Mutations in a nanobody designed against a bacterial RelE-family toxin

The target is the RelE-family toxin of a bacterial toxin-antitoxin system.

Target sequence: MQYPDAEQPLKAWVDEAKNAQWRSPHDIKEKYKNASILKNNRVVFNIKGNEYRLIVSIFYPAGWLYIKFIGTHKQYDTIDANIIELKEFKK

Starting nanobody, numbered sequentially rather than by an antibody scheme: QVQLVESGGGLVQPGGSLRLSCAASGFTFGSNSINSMGWFRQAPGQGLEAVAAIKLRTGTAYYADSVKGRFTISRDNSKNTLYLQMNSLRAEDTAVYYCAARKRNLGIHIGNSAYWGQGTLVTVSS

Modelled complex:
Amino acid sequence: MQYPDAEQPLKAWVDEAKNAQWRSPHDIKEKYKNASILKNNRVVFNIKGNEYRLIVSIFYPAGWLYIKFIGTHKQYDTIDANIIELKEFKK
Amino acid sequence: QVQLVESGGGLVQPGGSLRLSCAASGFTFGSNSINSMGWFRQAPGQGLEAVAAIKLRTGTAYYADSVKGRFTISRDNSKNTLYLQMNSLRAEDTAVYYCAARKRNLGIHIGNSAYWGQGTLVTVSS
Repeated sequence: MQYPDAEQPLKAWVDEAKNAQWRSPHDIKEKYKNASILKNNRVVFNIKGNEYRLIVSIFYPAGWLYIKFIGTHKQYDTIDANIIELKEFKK
Repeated sequence: QVQLVESGGGLVQPGGSLRLSCAASGFTFGSNSINSMGWFRQAPGQGLEAVAAIKLRTGTAYYADSVKGRFTISRDNSKNTLYLQMNSLRAEDTAVYYCAARKRNLGIHIGNSAYWGQGTLVTVSS
């Protein structure tokens, strides 16, 4: 983890997400009111208050989550949240 | 090593059908190393969108709402091949379609938790 102070908040998020069984963006907004819902089933979460952004893509029918980005608020301002992909998926 | 090779893309008119294939090598369907596979697509200027997924052991299938009733995912374990039958195609289905295989599940995919094919282009146009 390249952000030591985000480790515990991110771990807490991971634990909740594994058990959540989110069926729609509505389920997410009930617990994460500050989450941003984007196109193509993407969601932006705030981690450790407003210091970090986590972008995930969610396949709601299967309950599968794909992390697309984790970084500081400043790094998030430099990317397009609607299309960013992790390095290993590169065209 | 795992390799996925898609085929079957092409140009088709709206309302038409195509069948995509994904030949897998480096693992056997039903083994403990890969438990599920799926199809993803990426339209120009867009991020990846999950289309359909299947558990290799049971055949349980999952679909995005946008394709439910029109697309069918299936696999043939004896041929080590995943399929996507696409019917009633629409212009918005135009995209590069990728086959993906998930490593044995840790719940949440981070980075390199999946193997990807090179993609096959589907164009739905008059």

All structures and outcomes here are computed predictions, and none has been checked by experiment.

With p.Ser113Pro, the first trial, the binder is predicted to hold the target more firmly. Ser113, in CDR3, has no lasting contact with the toxin, whereas the proline ring lies against target Tyr66. Proline suits an aromatic partner and restricts the backbone, and either property could help. The binder also moves: its His109 leaves target Tyr66, meets Lys18 and Trp64, and hydrogen-bonds to the Ala17 backbone. This variant becomes the parent sequence.

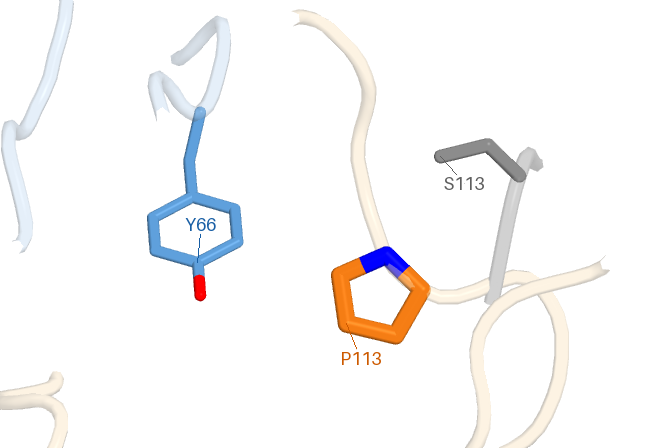
The p.Ser113Pro site, with the old binder overlaid on the new pose, the old side chain gray, the new one orange and target Tyr66 blue. Here and below, any dashes link polar atoms that lie close in one sampled model; the description keeps to bonds found in a majority of the models.

In trial 2, the p.Tyr62Ala, p.Ile108Ser and p.His109Tyr variant is modelled to engage the target less strongly than the parent sequence does. Binder Tyr109 keeps the main-chain bond to target Leu65 but loses the histidine's bond to Ala17 and its packing with Lys18, Gly63 and Trp64. The binder's new Ala62 still reaches target Phe59, Pro61 and Ala62, and residue 108 only grazes target Lys18 either way. The visible losses are at 109, though the smaller side chains may also bury less surface. The parent sequence stays.

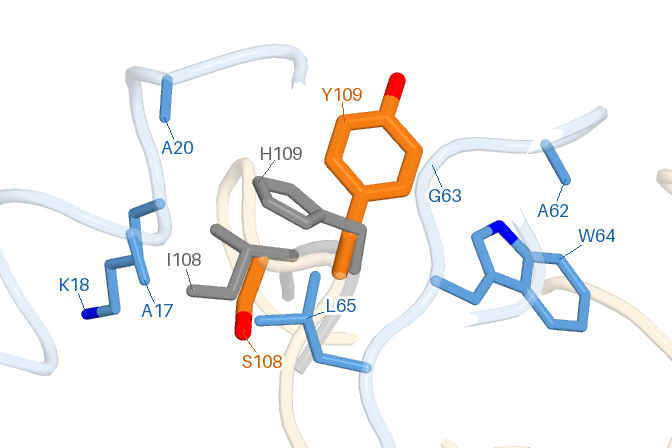
The p.His109Tyr and p.Ile108Ser sites near target Ala17, Lys18, Gly63, Trp64 and Leu65.

Trial 3, combining p.Ser36Asn, p.Thr58Ser and p.Pro113Ser, is a predicted loss for binding. In CDR1, Ser36 rests against target Trp64, which asparagine only brushes, while CDR2 residue 58 has no settled contact in either form. Restoring Ser113 removes the packing with target Tyr66, and binder His109 loses its bond to target Ala17. Undoing the first trial probably explains at least part of the loss, and the mutations are dropped.

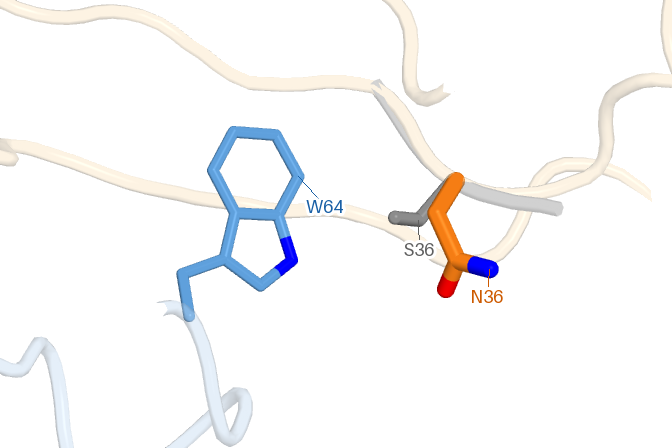
The p.Ser36Asn site beside target Trp64, with the old binder overlaid on the new pose.

Trial 4 builds p.Gly107Arg, p.Asn112Gly and p.Ala114Ser into CDR3, and the variant is predicted to be the stronger binder. Where Gly107 has no stable partner, Arg107 hydrogen-bonds to the backbone of target Ala17, Lys18 and Ala20 and pairs its main chain with Leu65. The first three lie at the end of a helix, where exposed carbonyls should suit a positively charged donor. Binder Gly112 gives up the asparagine's bond to target Ile67 and most of its contact with Tyr66, and residue 114 remains uninvolved. As the pose adjusts, binder Arg102 gains a hydrogen bond to target Tyr66, and binder Ile108 settles against target Ala17 and Ile67. Arg107 is an attractive explanation but is not tested alone. All three mutations enter the parent sequence.

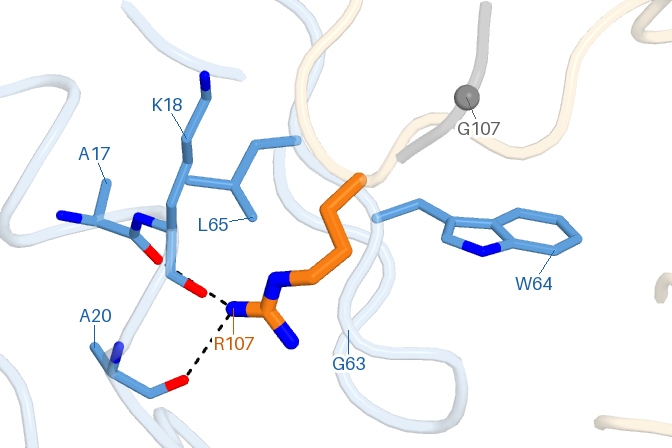
The p.Gly107Arg site with target Ala17, Lys18, Ala20 and Leu65, the old binder overlaid on the new pose.

In trial 5, placing p.Tyr62Thr, p.Ile108Leu and p.Gly111Leu in the binding region is predicted to strongly disfavor binding. Binder Gly111 makes main-chain hydrogen bonds with target Ile67 and Lys68. Leucine loses these and lies against target Leu86 and Glu88 instead, suggesting that a side chain cannot fit the original arrangement. In CDR2, Thr62 retains target Pro61 but loses Phe59 and Ala62, while binder Leu108 trades target Lys18 and Ile67 for Leu65. Any of these could contribute, and none is kept.

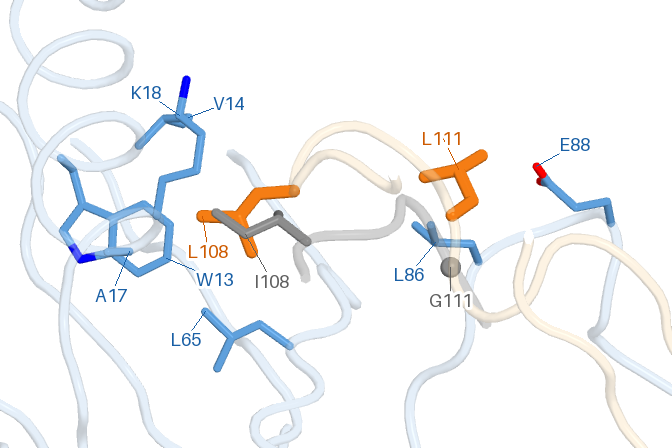
The p.Ile108Leu and p.Gly111Leu sites among target Ala17, Lys18, Leu65, Leu86 and Glu88.

Trial 6, p.Arg102Pro with p.His109Ser, is a computed regression from the parent sequence. Arg102, in CDR3, lies along target Trp64 and hydrogen-bonds to Tyr66, and proline here does neither. Binder Ser109 preserves the main-chain pairing with target Leu65 and Ile67, though without the histidine's packing against Tyr66. Reduced contact with these aromatic residues plausibly accounts for the result, and the pair is discarded.

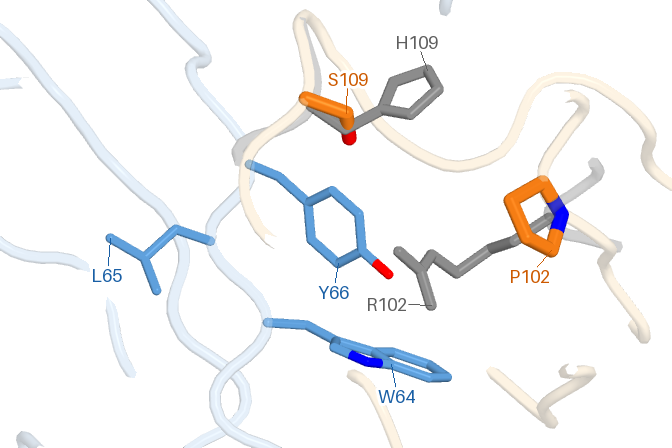
The p.His109Ser and p.Arg102Pro sites facing target Trp64, Leu65 and Tyr66.

With p.Arg102Pro alone, in trial 7, the binder is predicted to hold the target far less firmly. Proline does touch target Trp64 this time, but the bond to Tyr66 is gone, and binder Ser36 loses its own contact with Trp64. The cost may come from removing arginine, constraining the loop, or both. The milder loss in trial 6 hints that Ser109 partly compensates, although the contacts do not show how. Arg102 stays.

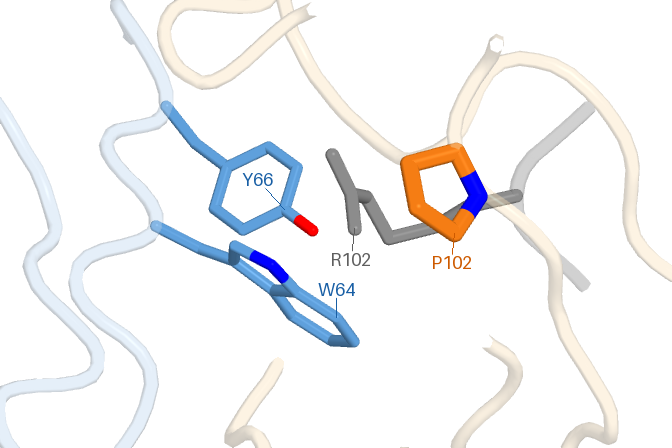
The p.Arg102Pro site beside target Trp64 and Tyr66.

The p.Gly111Gln and p.Gly112Ala variant of trial 8 is expected to engage the target much less strongly than the parent sequence. Binder Gln111 loses the backbone bonds to target Ile67 and Lys68 and merely skims Leu65 and Tyr66, while residue 112 remains marginal. The binder shifts, breaking the bonds from its Arg102 to target Tyr66 and from its Arg107 to target Ala17 and Lys18. The loop probably needs glycine's small size or conformational freedom here, and both glycines are retained.

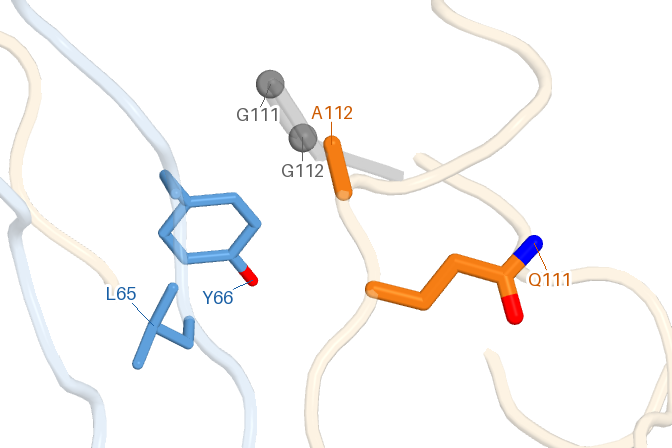
The p.Gly111Gln and p.Gly112Ala sites near target Leu65 and Tyr66, with the old binder overlaid on the new pose.

In trial 9, p.Arg107Asn with p.Ile110Tyr is a modelled loss for binding. Binder Asn107 still bonds to the backbone of target Lys18 and Leu65 but no longer to Ala17 or Ala20, as might be expected of a shorter, neutral donor. Binder Tyr110 contacts target Ile67 as isoleucine does, finding no new partner for its ring. The reduced bonding at the helix end is a likely but unisolated cause. Neither mutation is carried forward.

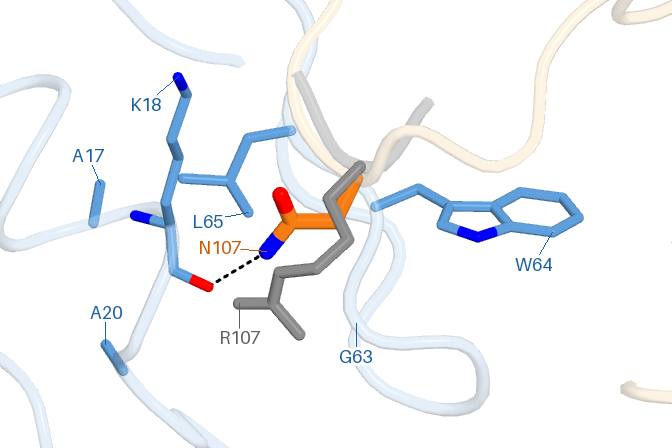
The p.Arg107Asn site with target Ala17, Lys18, Ala20 and Leu65.

Built from the parent sequence, the p.Ile108Met and p.His109Val variant of trial 10 is predicted to be by far the weaker binder. Binder Met108 leaves target Ile67 and adds Trp22, Gly63 and Leu65, plus a backbone bond to Lys18. The strand pairing slips: binder residue 109 bonds to target Gly63 and Leu65 instead of Leu65 and Ile67, and binder Gly111 now pairs with Leu65. Binder Arg107 loses its bonds to the helix end. The new contacts apparently cannot repay the change of register, and the variant is set aside.

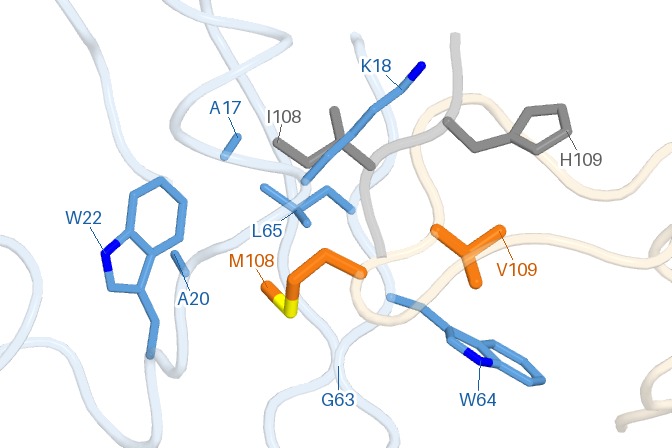
The p.Ile108Met and p.His109Val sites near target Lys18, Trp22, Gly63 and Leu65, with the old binder overlaid on the new pose.

In trial 11, p.Ser36Arg and p.Arg102Gly together are computed to disfavor binding heavily. Binder Arg36 contacts target Trp64, as serine does, but Gly102 offers nothing to either Trp64 or Tyr66. An arginine in CDR1 thus does not seem to replace the one in CDR3. The proline result also fits a need for the Arg102 side chain, and the parent sequence is unchanged.

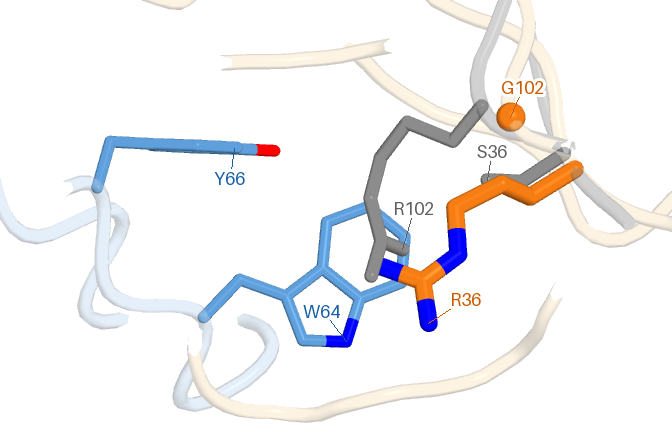
The p.Ser36Arg and p.Arg102Gly sites around target Trp64 and Tyr66.

Trial 12, with p.Ser36Arg, p.Tyr62Gln and p.Ile110Thr, is a large predicted regression. In the parent sequence, Ser36 meets target Trp64, Tyr62 covers target Phe59, Pro61 and Ala62, and Ile110 meets target Ile67. More polar replacements could suit these surfaces poorly, but the variant cannot be placed reliably on the toxin, so there are no new contacts to interpret. It is not kept.

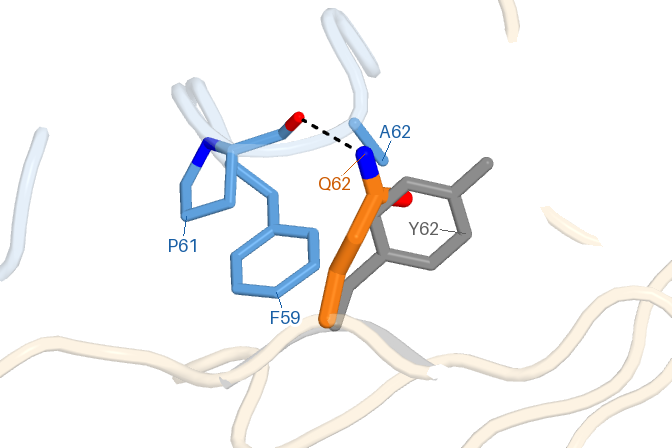
The p.Tyr62Gln site with target Phe59, Pro61 and Ala62.

With p.Arg107Gly and p.Gly111Ala, in trial 13, the binder is expected to hold the target much less firmly. Neither position keeps a persistent contact, so their bonds to the target's helix end and to Leu65, Ile67 and Lys68 disappear. In the altered pose, binder Arg102 also leaves target Trp64 and Tyr66. Even a methyl group at 111 may be too much, but its effect cannot be separated from losing the arginine. Both mutations are dropped.

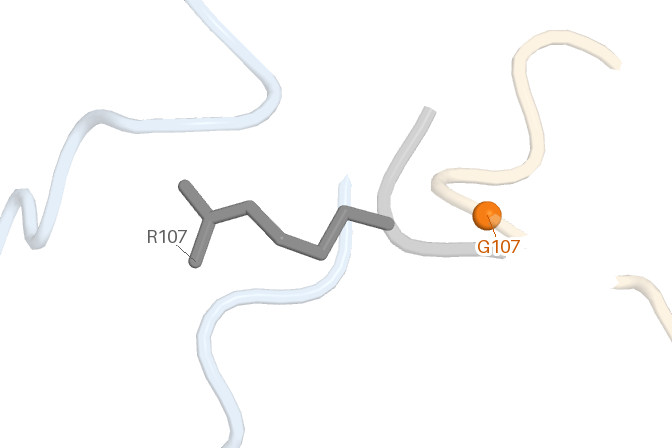
The p.Arg107Gly site, with the old binder overlaid on the new pose.

In trial 14, the p.Arg107Gly, p.Gly111Ser and p.Gly112Ser variant is modelled to engage the target far less strongly than the parent sequence. Binder Gly107 again disengages, and Ser111 exchanges its backbone bonds for glancing contact with target Leu65 and Tyr66. Binder Ser112 gains a bond to the target Ile67 backbone, but the pose moves, taking binder Ile108 off target Ala17 and Ile67. The added bond seems a poor substitute for a well-seated loop, and the parent sequence stands.

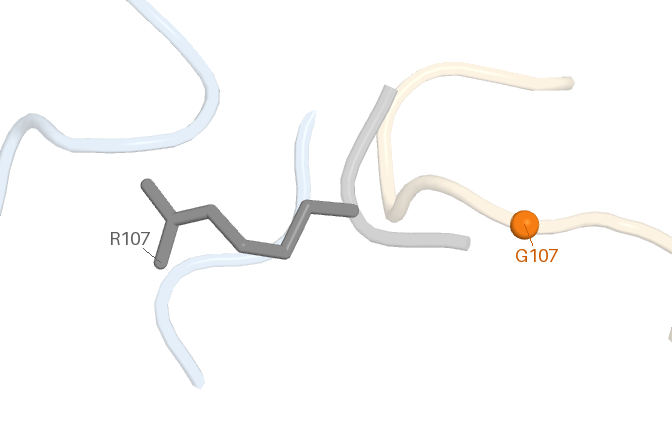
The p.Arg107Gly site in this variant, with the old binder superposed on the new pose.

Trial 15, pairing p.Ala53Tyr with p.Arg107Leu, is a large predicted loss for binding. In CDR2, Ala53 touches target Trp64, while tyrosine also reaches Phe59 and Tyr66 and hydrogen-bonds to the latter. Binder Leu107, however, has no side-chain donor for the helix end and only brushes target Lys18. The binder moves, and its Ser36 and Arg102 both lose target Trp64. Crowding by tyrosine and the missing arginine could each be responsible, and neither change is retained.

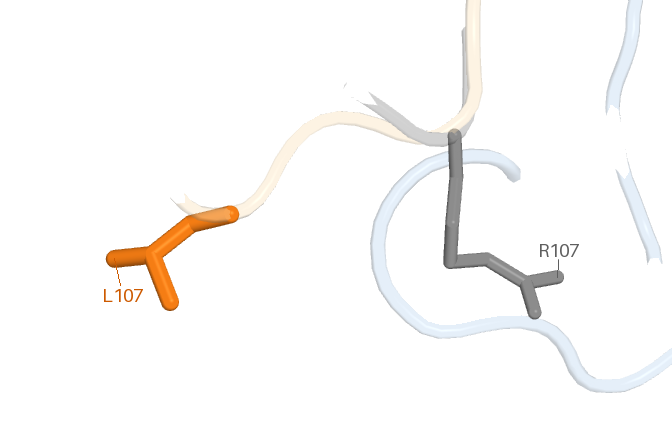
The p.Arg107Leu site, with the old binder overlaid on the new pose.

In trial 16, p.Ala53Leu and p.Lys55Leu within CDR2 are predicted to disfavor binding. Leu53 adds target Phe59 to its contact with Trp64, and Leu55 sits against Trp64, which lysine scarcely reaches. The binder framework also gains hydrogen bonds to target Asn40, Asn82 and Glu85. These contacts do not explain the loss, and the variant is discarded.

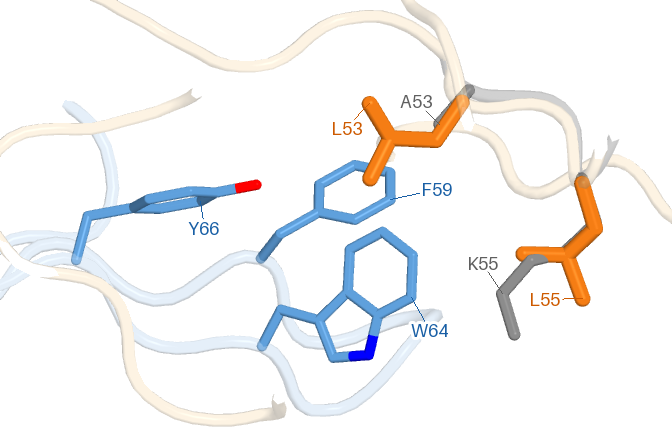
The p.Ala53Leu and p.Lys55Leu sites near target Phe59, Trp64 and Tyr66.

Trial 17, p.His109Ser with p.Ile110Trp, is a computed improvement on the parent sequence. Binder Ser109 keeps both the main-chain pairing with target Leu65 and Ile67 and the contact with Tyr66. Where binder Ile110 meets only target Ile67, tryptophan extends to Ile70 and Leu86, and binder Ile108 adds target Leu65. The broad indole plausibly covers more hydrophobic surface without disturbing the register, though serine may share the credit, as trials 6 and 7 hint. Both mutations are kept.

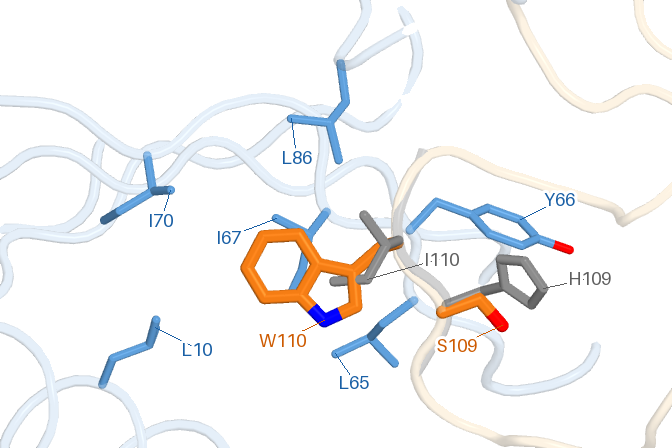
The p.His109Ser and p.Ile110Trp sites among target Leu65, Tyr66, Ile67, Ile70 and Leu86.

The variant from trial 17 is the best overall and is predicted to bind far better than the starting nanobody. It carries p.Gly107Arg, p.His109Ser, p.Ile110Trp, p.Asn112Gly, p.Ser113Pro and p.Ala114Ser.

Final sequence: QVQLVESGGGLVQPGGSLRLSCAASGFTFGSNSINSMGWFRQAPGQGLEAVAAIKLRTGTAYYADSVKGRFTISRDNSKNTLYLQMNSLRAEDTAVYYCAARKRNLRISWGGPSYWGQGTLVTVSS

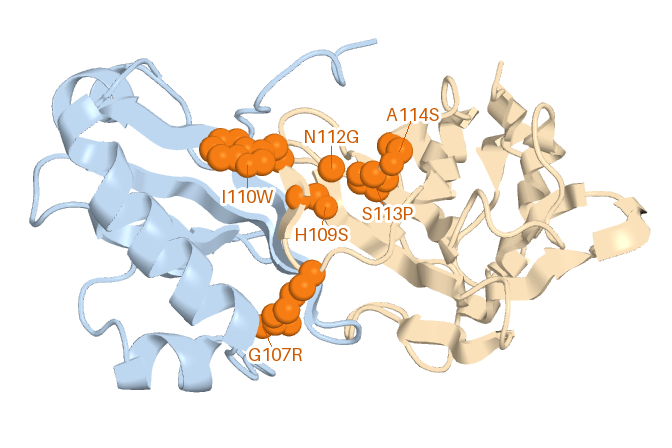
The whole final complex, with the target pale blue, the binder pale orange and side chains that differ from the start as orange spheres.

Against this toxin, the predictions favor a CDR3 that pairs its backbone with the target strand from Leu65 to Lys68 through binder positions 107, 109 and 111. They favor a long, cationic donor at 107 for the helix end, an aliphatic residue at 108 between helix and strand, a broad aromatic at 110 for target Ile67, Ile70 and Leu86, and glycine at 111. Serine and histidine both support the pairing at 109. Around this core, they favor binder Arg102 across target Trp64 and Tyr66, and binder Pro113 against Tyr66. The best model also keeps small residues at binder positions 36 and 53 beside target Trp64, binder Tyr62 over target Phe59 and Pro61, and framework Leu48, Tyr98 and Trp116 around target Phe89.

The predictions argue against replacing Arg102 and, with the caution that these changes were tried only in combination, against replacing Arg107, adding a side chain at 111, or enlarging 36 or 53. They give little reason to pursue extra contacts that cost the strand register or the hydrogen bonds at the helix end.